Side-chain changes in a minibinder against a Streptomyces DUF952 protein

The starting design is a helical minibinder of 78 residues, modelled with its third and fourth helices against a DUF952 domain-containing protein from Streptomyces. All structures and outcomes described here are computed predictions, not measurements.

Target sequence: MLFHVVPLDDWLHAPDRPYAPRALAEEGFIPCTADEELALAVADAHFRDAVGPVMALMIDERRLDARVCWEPAPRIHGRVNRSAVAGMLEVRRDADGRAVEFALWS

Starting binder sequence: MRLLEELSDEELDRIGEEVYREHSEHFAKYSPEAPVLQYEFYLKFYERHGGNIREKEFEFFLAFRYFYRKYREELRRR

The predicted pose of the binder on its target:
């Protein structure tokens, strides 16, 4: 299971297409974590100022069309087919935007 | 905040339209189908928090509500 933190608006602005974040265009891969706790830390470190909801995608590598490299950390080397998302977590943030916990979304 | 039930549809639309116009470049990025899904997610988000969401989240919720209602109106004309 791979975890990827994304603002809702970035996930849904073009829902008819495979998911392709800016990081893919800029770095050639989509950064992920293999650990839910590390994904929460990523949300806290990098998404405090996100305007809308922040989500963590639960990506099943077995459903993913793109190649995954696991070393030094999990990275997806292509767009994410939406059928690869097995579930979603809401990043619950406090009034200051700090990521405090996950809540199951779907 | 549980302002959704305290305001008329006209007032909610006016607020949403105002936010949309203030952030027009942001909303120009969205595909035609996106407003439906975005509104549905924001509504669920609003309800799960009992209306206790940040002001900017509520403003964008109302902007997507405005988009959703205009998108549905356009579909009905066809």
């Amino acid at each position: 299971m791979l975890f990827h933190v994304v603002p809702l608006d970035d996930w849904l602005h073009a829902p008819d297409r495979p998911y392709a974040p800016r990081a893919l265009a800029e770095e050639g891969f989509i950064p992920c974590t293999a650990d839910e706790e590390l994904a929460l830390a990523v949300a806290d470190a990098h998404f405090r100022d996100a305007v809308g909801p922040v989500m963590a995608l639960m990506i099943d590598e077995r459903r993913l069309d793109a190649r995954v490299c696991w070393e030094p950390a999990p990275r997806i080397h292509g767009r994410v087919n939406r059928s690869a998302v097995a579930g979603m977590l809401e990043v619950r943030r406090d009034a200051d935007g700090r990521a405090v916990e996950f809540a199951l979304w779907s | 905040m549980r302002l959704l039930e305290e305001l008329s549809d006209e007032e909610l639309d006016r607020i949403g339209e105002e936010v949309y116009r203030e952030h027009s470049e942001h909303f120009a990025k969205y595909s035609p189908e996106a407003p439906v899904l975005q509104y549905e997610f924001y509504l669920k988000f609003y309800e799960r928090h009992g209306g206790n969401i940040r002001e900017k989240e509520f403003e964008f919720f109302l902007a997507f509500r405005y988009f959703y209602r205009k998108y549905r109106e356009e579909l009905r004309r066809r």

Helix 3 supplies most of the interface. Its Leu37, Phe41, Tyr42 and Phe45 cover a largely nonpolar target surface formed by Leu8, Leu12, Pro15, Pro53, Met88 and Trp105. Binder Gln38 and Tyr42 hydrogen-bond to target Asp9, and binder His49 to target Glu90. Helix 4 lies against target Val51 and Asp9, while the loop before helix 3 meets target His13. Each variant is compared with the parent sequence, meaning the best design up to that point.

The Tyr30→Phe/Arg48→Glu variant shows greatly reduced predicted binding, with no reliable placement on the target. In the parent, loop residue Tyr30 rests on target His13, and binder Arg48 in helix 3 lies against target Trp105 and hydrogen-bonds to the backbone of target Leu104. Glutamate removes a like-charge pairing with target Arg92 but cannot donate that bond. Its effect cannot be separated from the loss of the tyrosine hydroxyl.

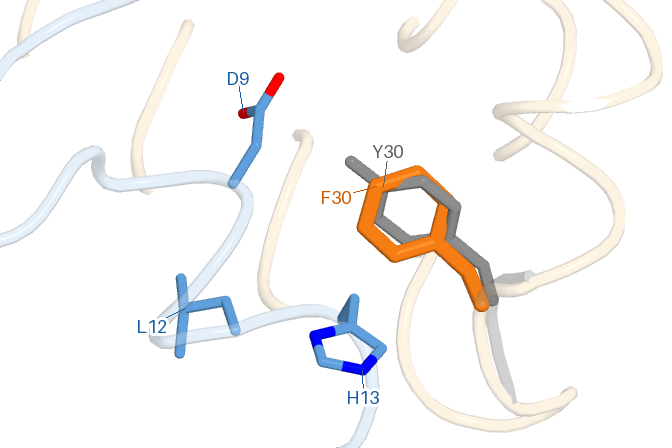
Tyr30→Phe laid onto the parent pose, with the old side chain gray, the new one orange and target Asp9, Leu12 and His13 blue. The close-ups each come from a single predicted structure, whose polar contacts are dashed; the discussion ignores those that don't recur across predictions.

The predicted consequence of Arg54→Pro/Glu57→Trp/Phe60→Tyr is much weaker binding, and the arrangement of the complex becomes uncertain. In the parent, loop residue Arg54 bonds to the backbone of target Ala50, while in helix 4 Glu57 forms a salt bridge with target Arg93 and Phe60 touches target Val51. Proline and tryptophan cannot reproduce those polar contacts, which may contribute, although no single change is isolated.

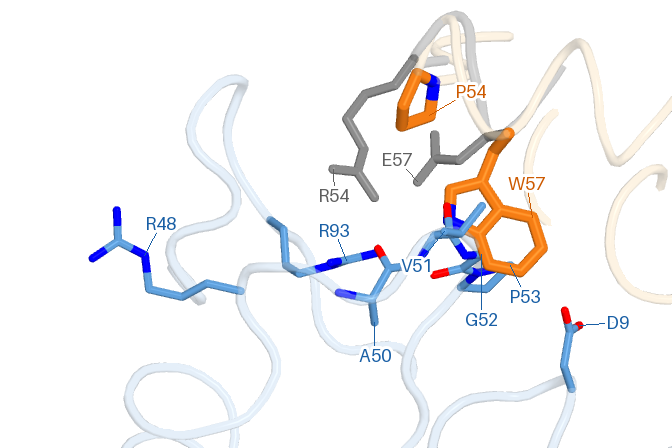
Glu57→Trp and Arg54→Pro laid onto the parent pose, near target Ala50, Val51, Gly52, Pro53 and Arg93.

With His49→Asn, the binder's expected affinity falls sharply. The helix 3 histidine hydrogen-bonds to target Glu90, whereas the variant has no dependable bound structure. The shorter amide appears to be a poor substitute for the ring.

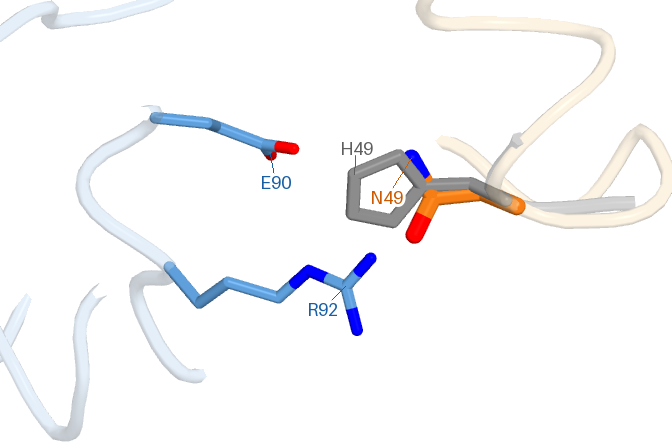
His49→Asn laid onto the parent pose, beside target Glu90 and Arg92.

The combined Phe45→Trp/Glu57→Asp/Phe60→Tyr change seems to help predicted binding. Binder Trp45 keeps the contacts with target Pro53, Glu90 and Trp105, reaches target Gly52, and uses its ring NH to bond to Glu90. Binder Asp57 trades the salt bridge for a hydrogen bond to the Gly52 backbone, and Tyr60 stays on target Val51. These gains plausibly outweigh the hydrogen bonds lost from binder Gln38 and Lys44, though the credit cannot be divided. All three changes are carried forward.

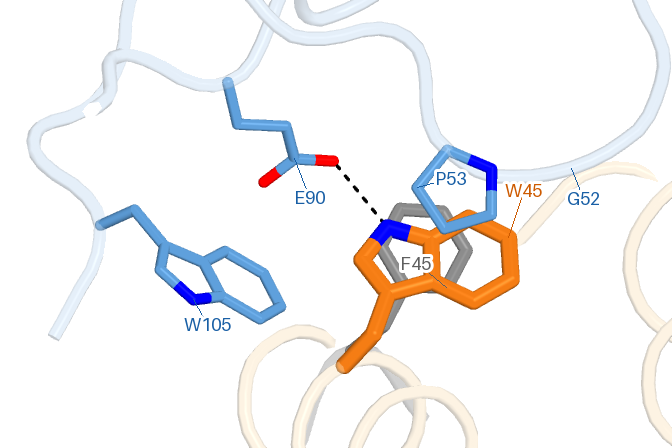
Phe45→Trp with target Gly52, Pro53, Glu90 and Trp105.

Versus this new parent sequence, the His49→Asn variant is predicted to be much the weaker binder. Asparagine still bonds to target Glu90, and binder Arg48 gains a salt bridge to the same residue, but the histidine's packing against target Glu90 and Arg92 disappears. This suggests that a hydrogen bond alone is not enough here.

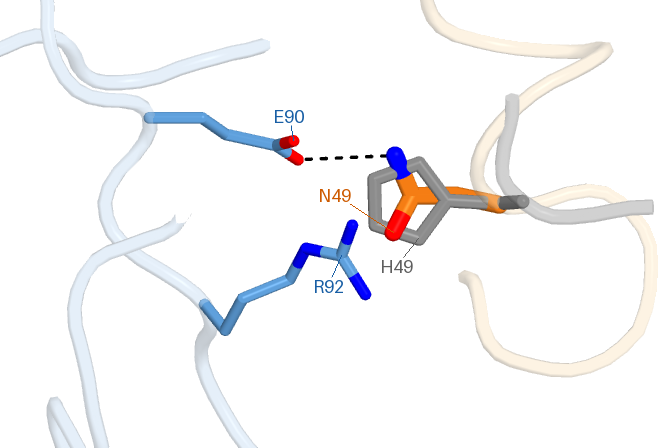
His49→Asn with target Glu90 and Arg92.

For Tyr30→Met, the prediction is much worse binding. Tyrosine lies against target His13, which methionine only grazes. A flat aromatic ring probably suits the histidine better than a flexible chain does.

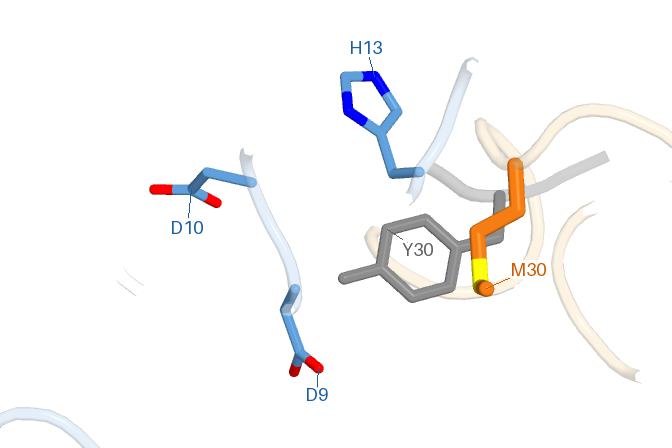
Tyr30→Met with target Asp9, Asp10 and His13.

The Lys29→Asp/Gln38→Ala/Trp45→Lys variant shows a large drop in computed binding and cannot be positioned with confidence. In the parent, Lys29 of helix 2 only brushes target Asp10 and His13, Gln38 contacts target Leu12, and Trp45 sits among target Gly52, Pro53, Glu90 and Trp105. Lysine could in principle pair with Glu90 but lacks the broad ring surface. That loss is a plausible cause, though the other changes may share the blame.

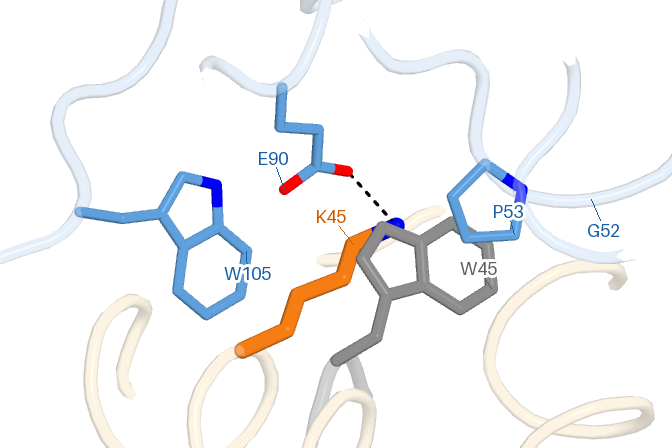
Trp45→Lys with target Gly52, Pro53, Glu90 and Trp105.

The modelled consequence of Leu37→Met is weakened binding. Both side chains reach from helix 3 to target Pro15, so the contacts do not explain the difference.

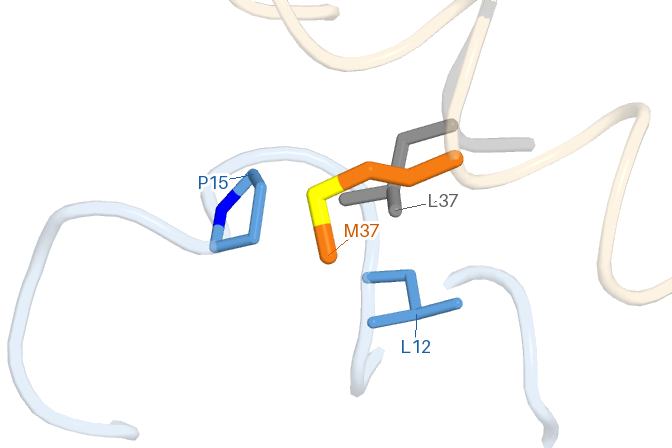
Leu37→Met with target Leu12 and Pro15.

When the binder is modified by Phe64→Trp, its predicted affinity rises. The helix 4 phenylalanine scarcely reaches target Asp9, while tryptophan both lies against it and hydrogen-bonds to it. A larger ring bearing a donor seems well matched to this carboxylate, even though binder Trp45 loses contact with target Gly52. Trp64 joins the parent sequence.

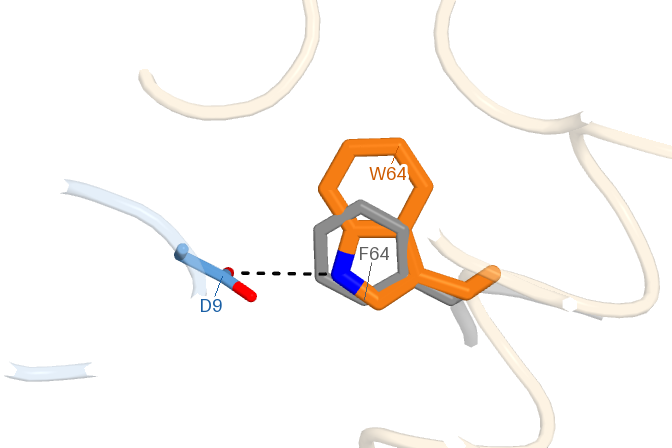
Phe64→Trp with target Asp9.

The Phe41→Trp/Phe61→Leu change appears to improve modelled binding. In helix 3, Trp41 retains the contacts with target Leu8, Leu12 and Trp105 and recovers one with target Met88, present at the start but absent in the parent. Position 61 in helix 4 has no consistent target contact with either side chain. Fuller coverage of the nonpolar patch is thus the likelier explanation, but the changes are not tested apart. Both are kept.

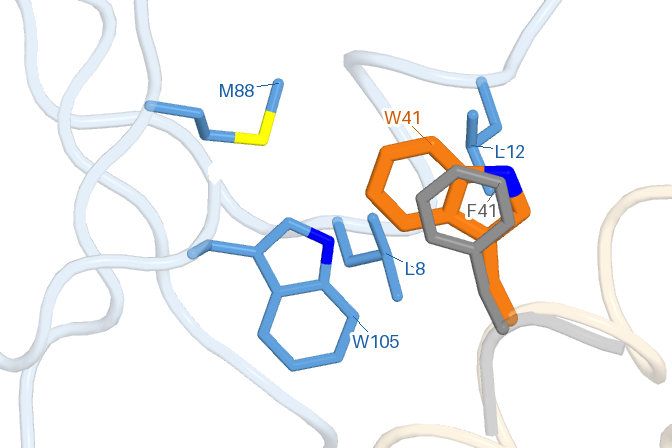
Phe41→Trp with target Leu8, Leu12, Met88 and Trp105.

Against the parent sequence, the Tyr42→Leu/Trp45→Phe variant is expected to be a far weaker binder. Binder Tyr42 contacts target Leu8, Asp9, Gly52 and Pro53 and bonds to Asp9, whereas leucine merely skims target Val51 and Gly52. Binder Phe45 meets target Asp94 instead of Pro53 and Trp105, and has no donor for target Glu90. Binder His26 and Trp64 also lose contacts with Asp9. Removing both hydrogen-bonding rings appears to unsettle the wider interface.

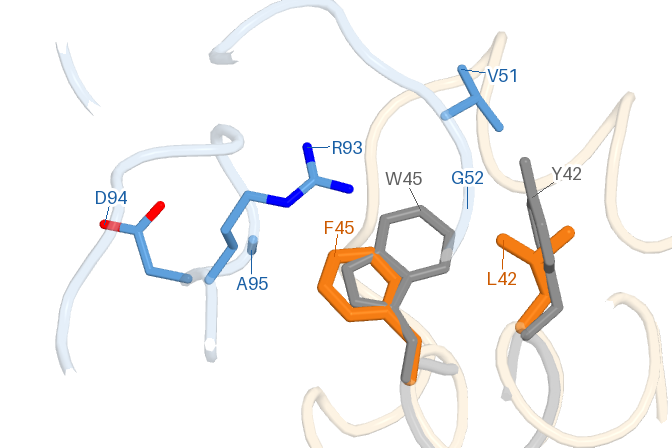
Tyr42→Leu/Trp45→Phe with the parent binder laid onto the new pose, near target Val51, Gly52, Arg93, Asp94 and Ala95.

For Glu55→Lys, the prediction is essentially no change in binding. Neither side chain at this helix 4 position makes a lasting target contact, which probably explains why the charge reversal is tolerated. The parent keeps Glu55.

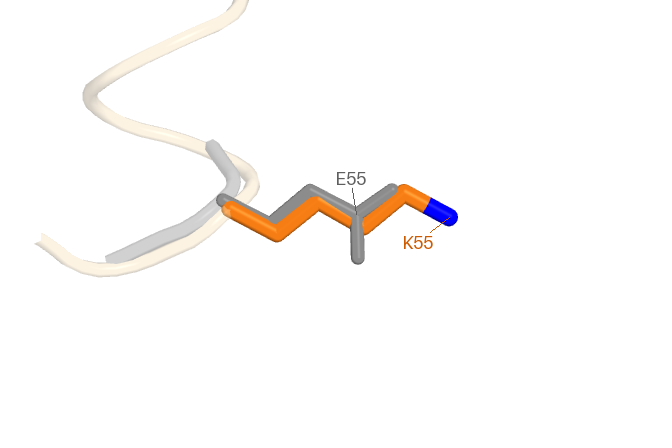
Glu55→Lys, with no target residue close enough to be drawn.

The Leu37→Phe/Lys44→Trp/Arg48→Tyr variant shows severely reduced predicted binding, with no well-defined bound position. In the parent, Leu37 touches target Leu12 and Pro15, and binder Lys44 and Arg48 both lie against target Trp105, the arginine also bonding to the backbone of target Leu104. The new rings may crowd this face of helix 3 or forfeit that bond, but their individual effects are unknown.

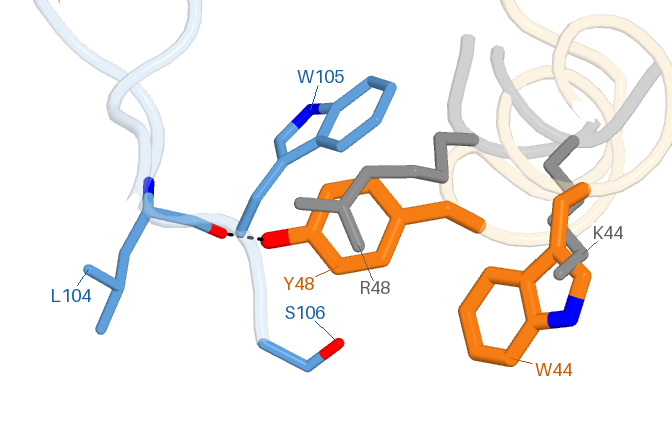
Arg48→Tyr and Lys44→Trp with target Leu104, Trp105 and Ser106.

The computed consequence of Gln38→Leu/Asp57→Lys is greatly weakened binding. Binder Leu38 touches target Leu8, Asp9 and Leu12 but lacks the bond that glutamine makes to the Asp9 backbone in the current parent. Binder Lys57 gives up the bond to target Gly52, rests on target Val51 and brings positive charge near target Arg93. The binder shifts, and its His26 and Tyr30 lose their bonds to Asp9. Charge repulsion is a reasonable suspect, although neither change is isolated.

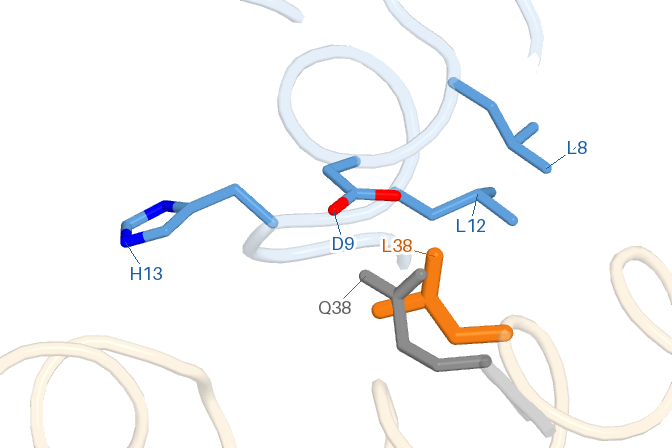
Gln38→Leu with target Leu8, Asp9, Leu12 and His13.

With Asp57→Ser, modelled affinity falls steeply. Serine loses the bond to the target Gly52 backbone and has only marginal contact with target Pro53 and Glu90. Binder Tyr60 gains contacts with target Asp9 and Gly52, but binder His26, Lys29 and Tyr30 lose interactions with target Asp9 or His13. Aspartate may therefore help to set the position of the whole binder.

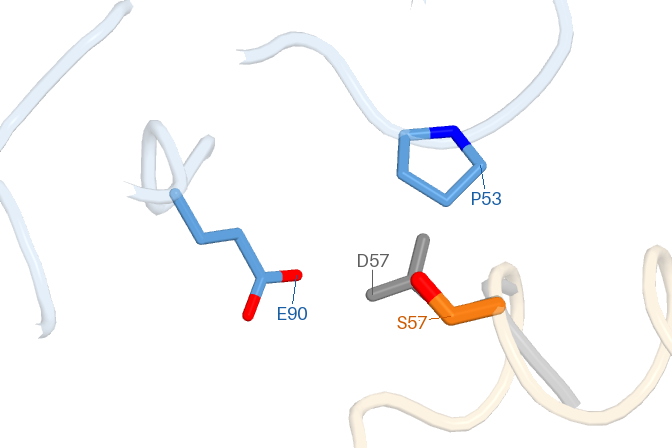
Asp57→Ser with the parent binder laid onto the new pose, near target Pro53 and Glu90.

The Gln38→Ile change seems to strengthen predicted binding. Isoleucine keeps the contact with target Leu12 and gives up the hydrogen bond to the target Asp9 backbone. No new contact accounts for the gain, although a branched nonpolar side chain may be a better partner for Leu12. If so, the earlier loss with leucine here could reflect its different shape or the accompanying Lys57. Ile38 is retained.

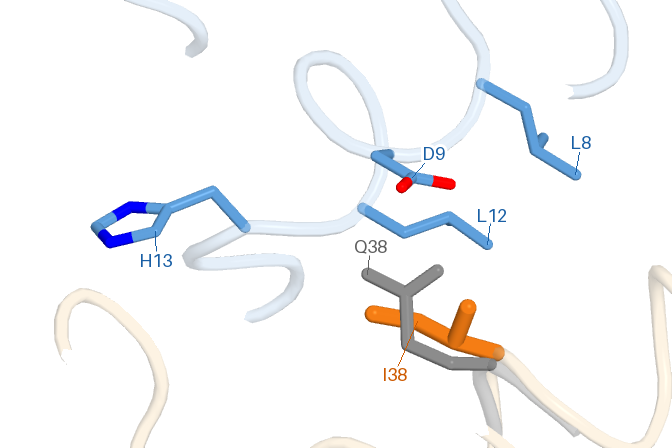
Gln38→Ile with target Leu8, Asp9, Leu12 and His13.

The best design overall carries Gln38→Ile/Phe41→Trp/Phe45→Trp/Glu57→Asp/Phe60→Tyr/Phe61→Leu/Phe64→Trp. It is predicted to bind far better than the starting design, and its interface is modelled with confidence.

Final binder sequence: MRLLEELSDEELDRIGEEVYREHSEHFAKYSPEAPVLIYEWYLKWYERHGGNIREKDFEYLLAWRYFYRKYREELRRR

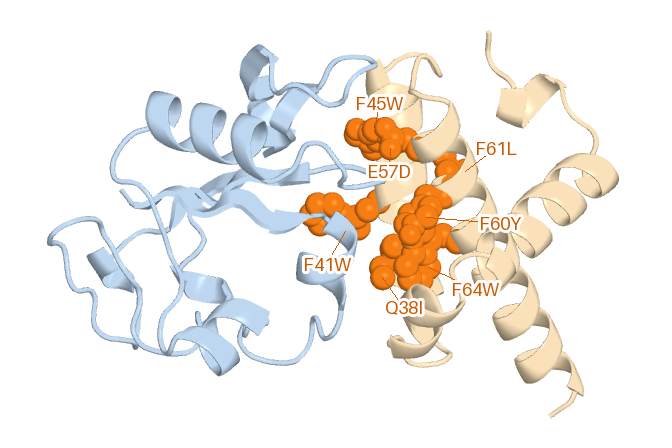
The final complex, with the target pale blue, the binder pale orange and side chains that differ from the start as orange spheres.

For this target, the predictions favor large aromatic side chains that cover nonpolar surface and offer hydrogen bonds to nearby acids. On helix 3, Trp41 spans target Leu8, Leu12, Met88 and Trp105, while binder Tyr42 and Trp45 contact target Pro53 and bond to target Asp9 and Glu90, respectively. Binder Trp64 and His49 add further hydrogen-bonding rings at those same acids. Around this core, the favored binder residues are aliphatic Leu37 and Ile38 at target Leu12, aromatic Tyr30 at target His13, and Asp57 at the target Gly52 backbone. Binder Arg48 also appears worth keeping, though it is only changed alongside other residues.

The predictions disfavor methionine at binder positions 30 and 37, asparagine at 49 and serine at 57. With less certainty about the individual causes, they also disfavor combinations that remove the hydrogen-bonding rings at 42 and 45, place aromatics at 37, 44 and 48, or put a positive charge at 57 beside target Arg93.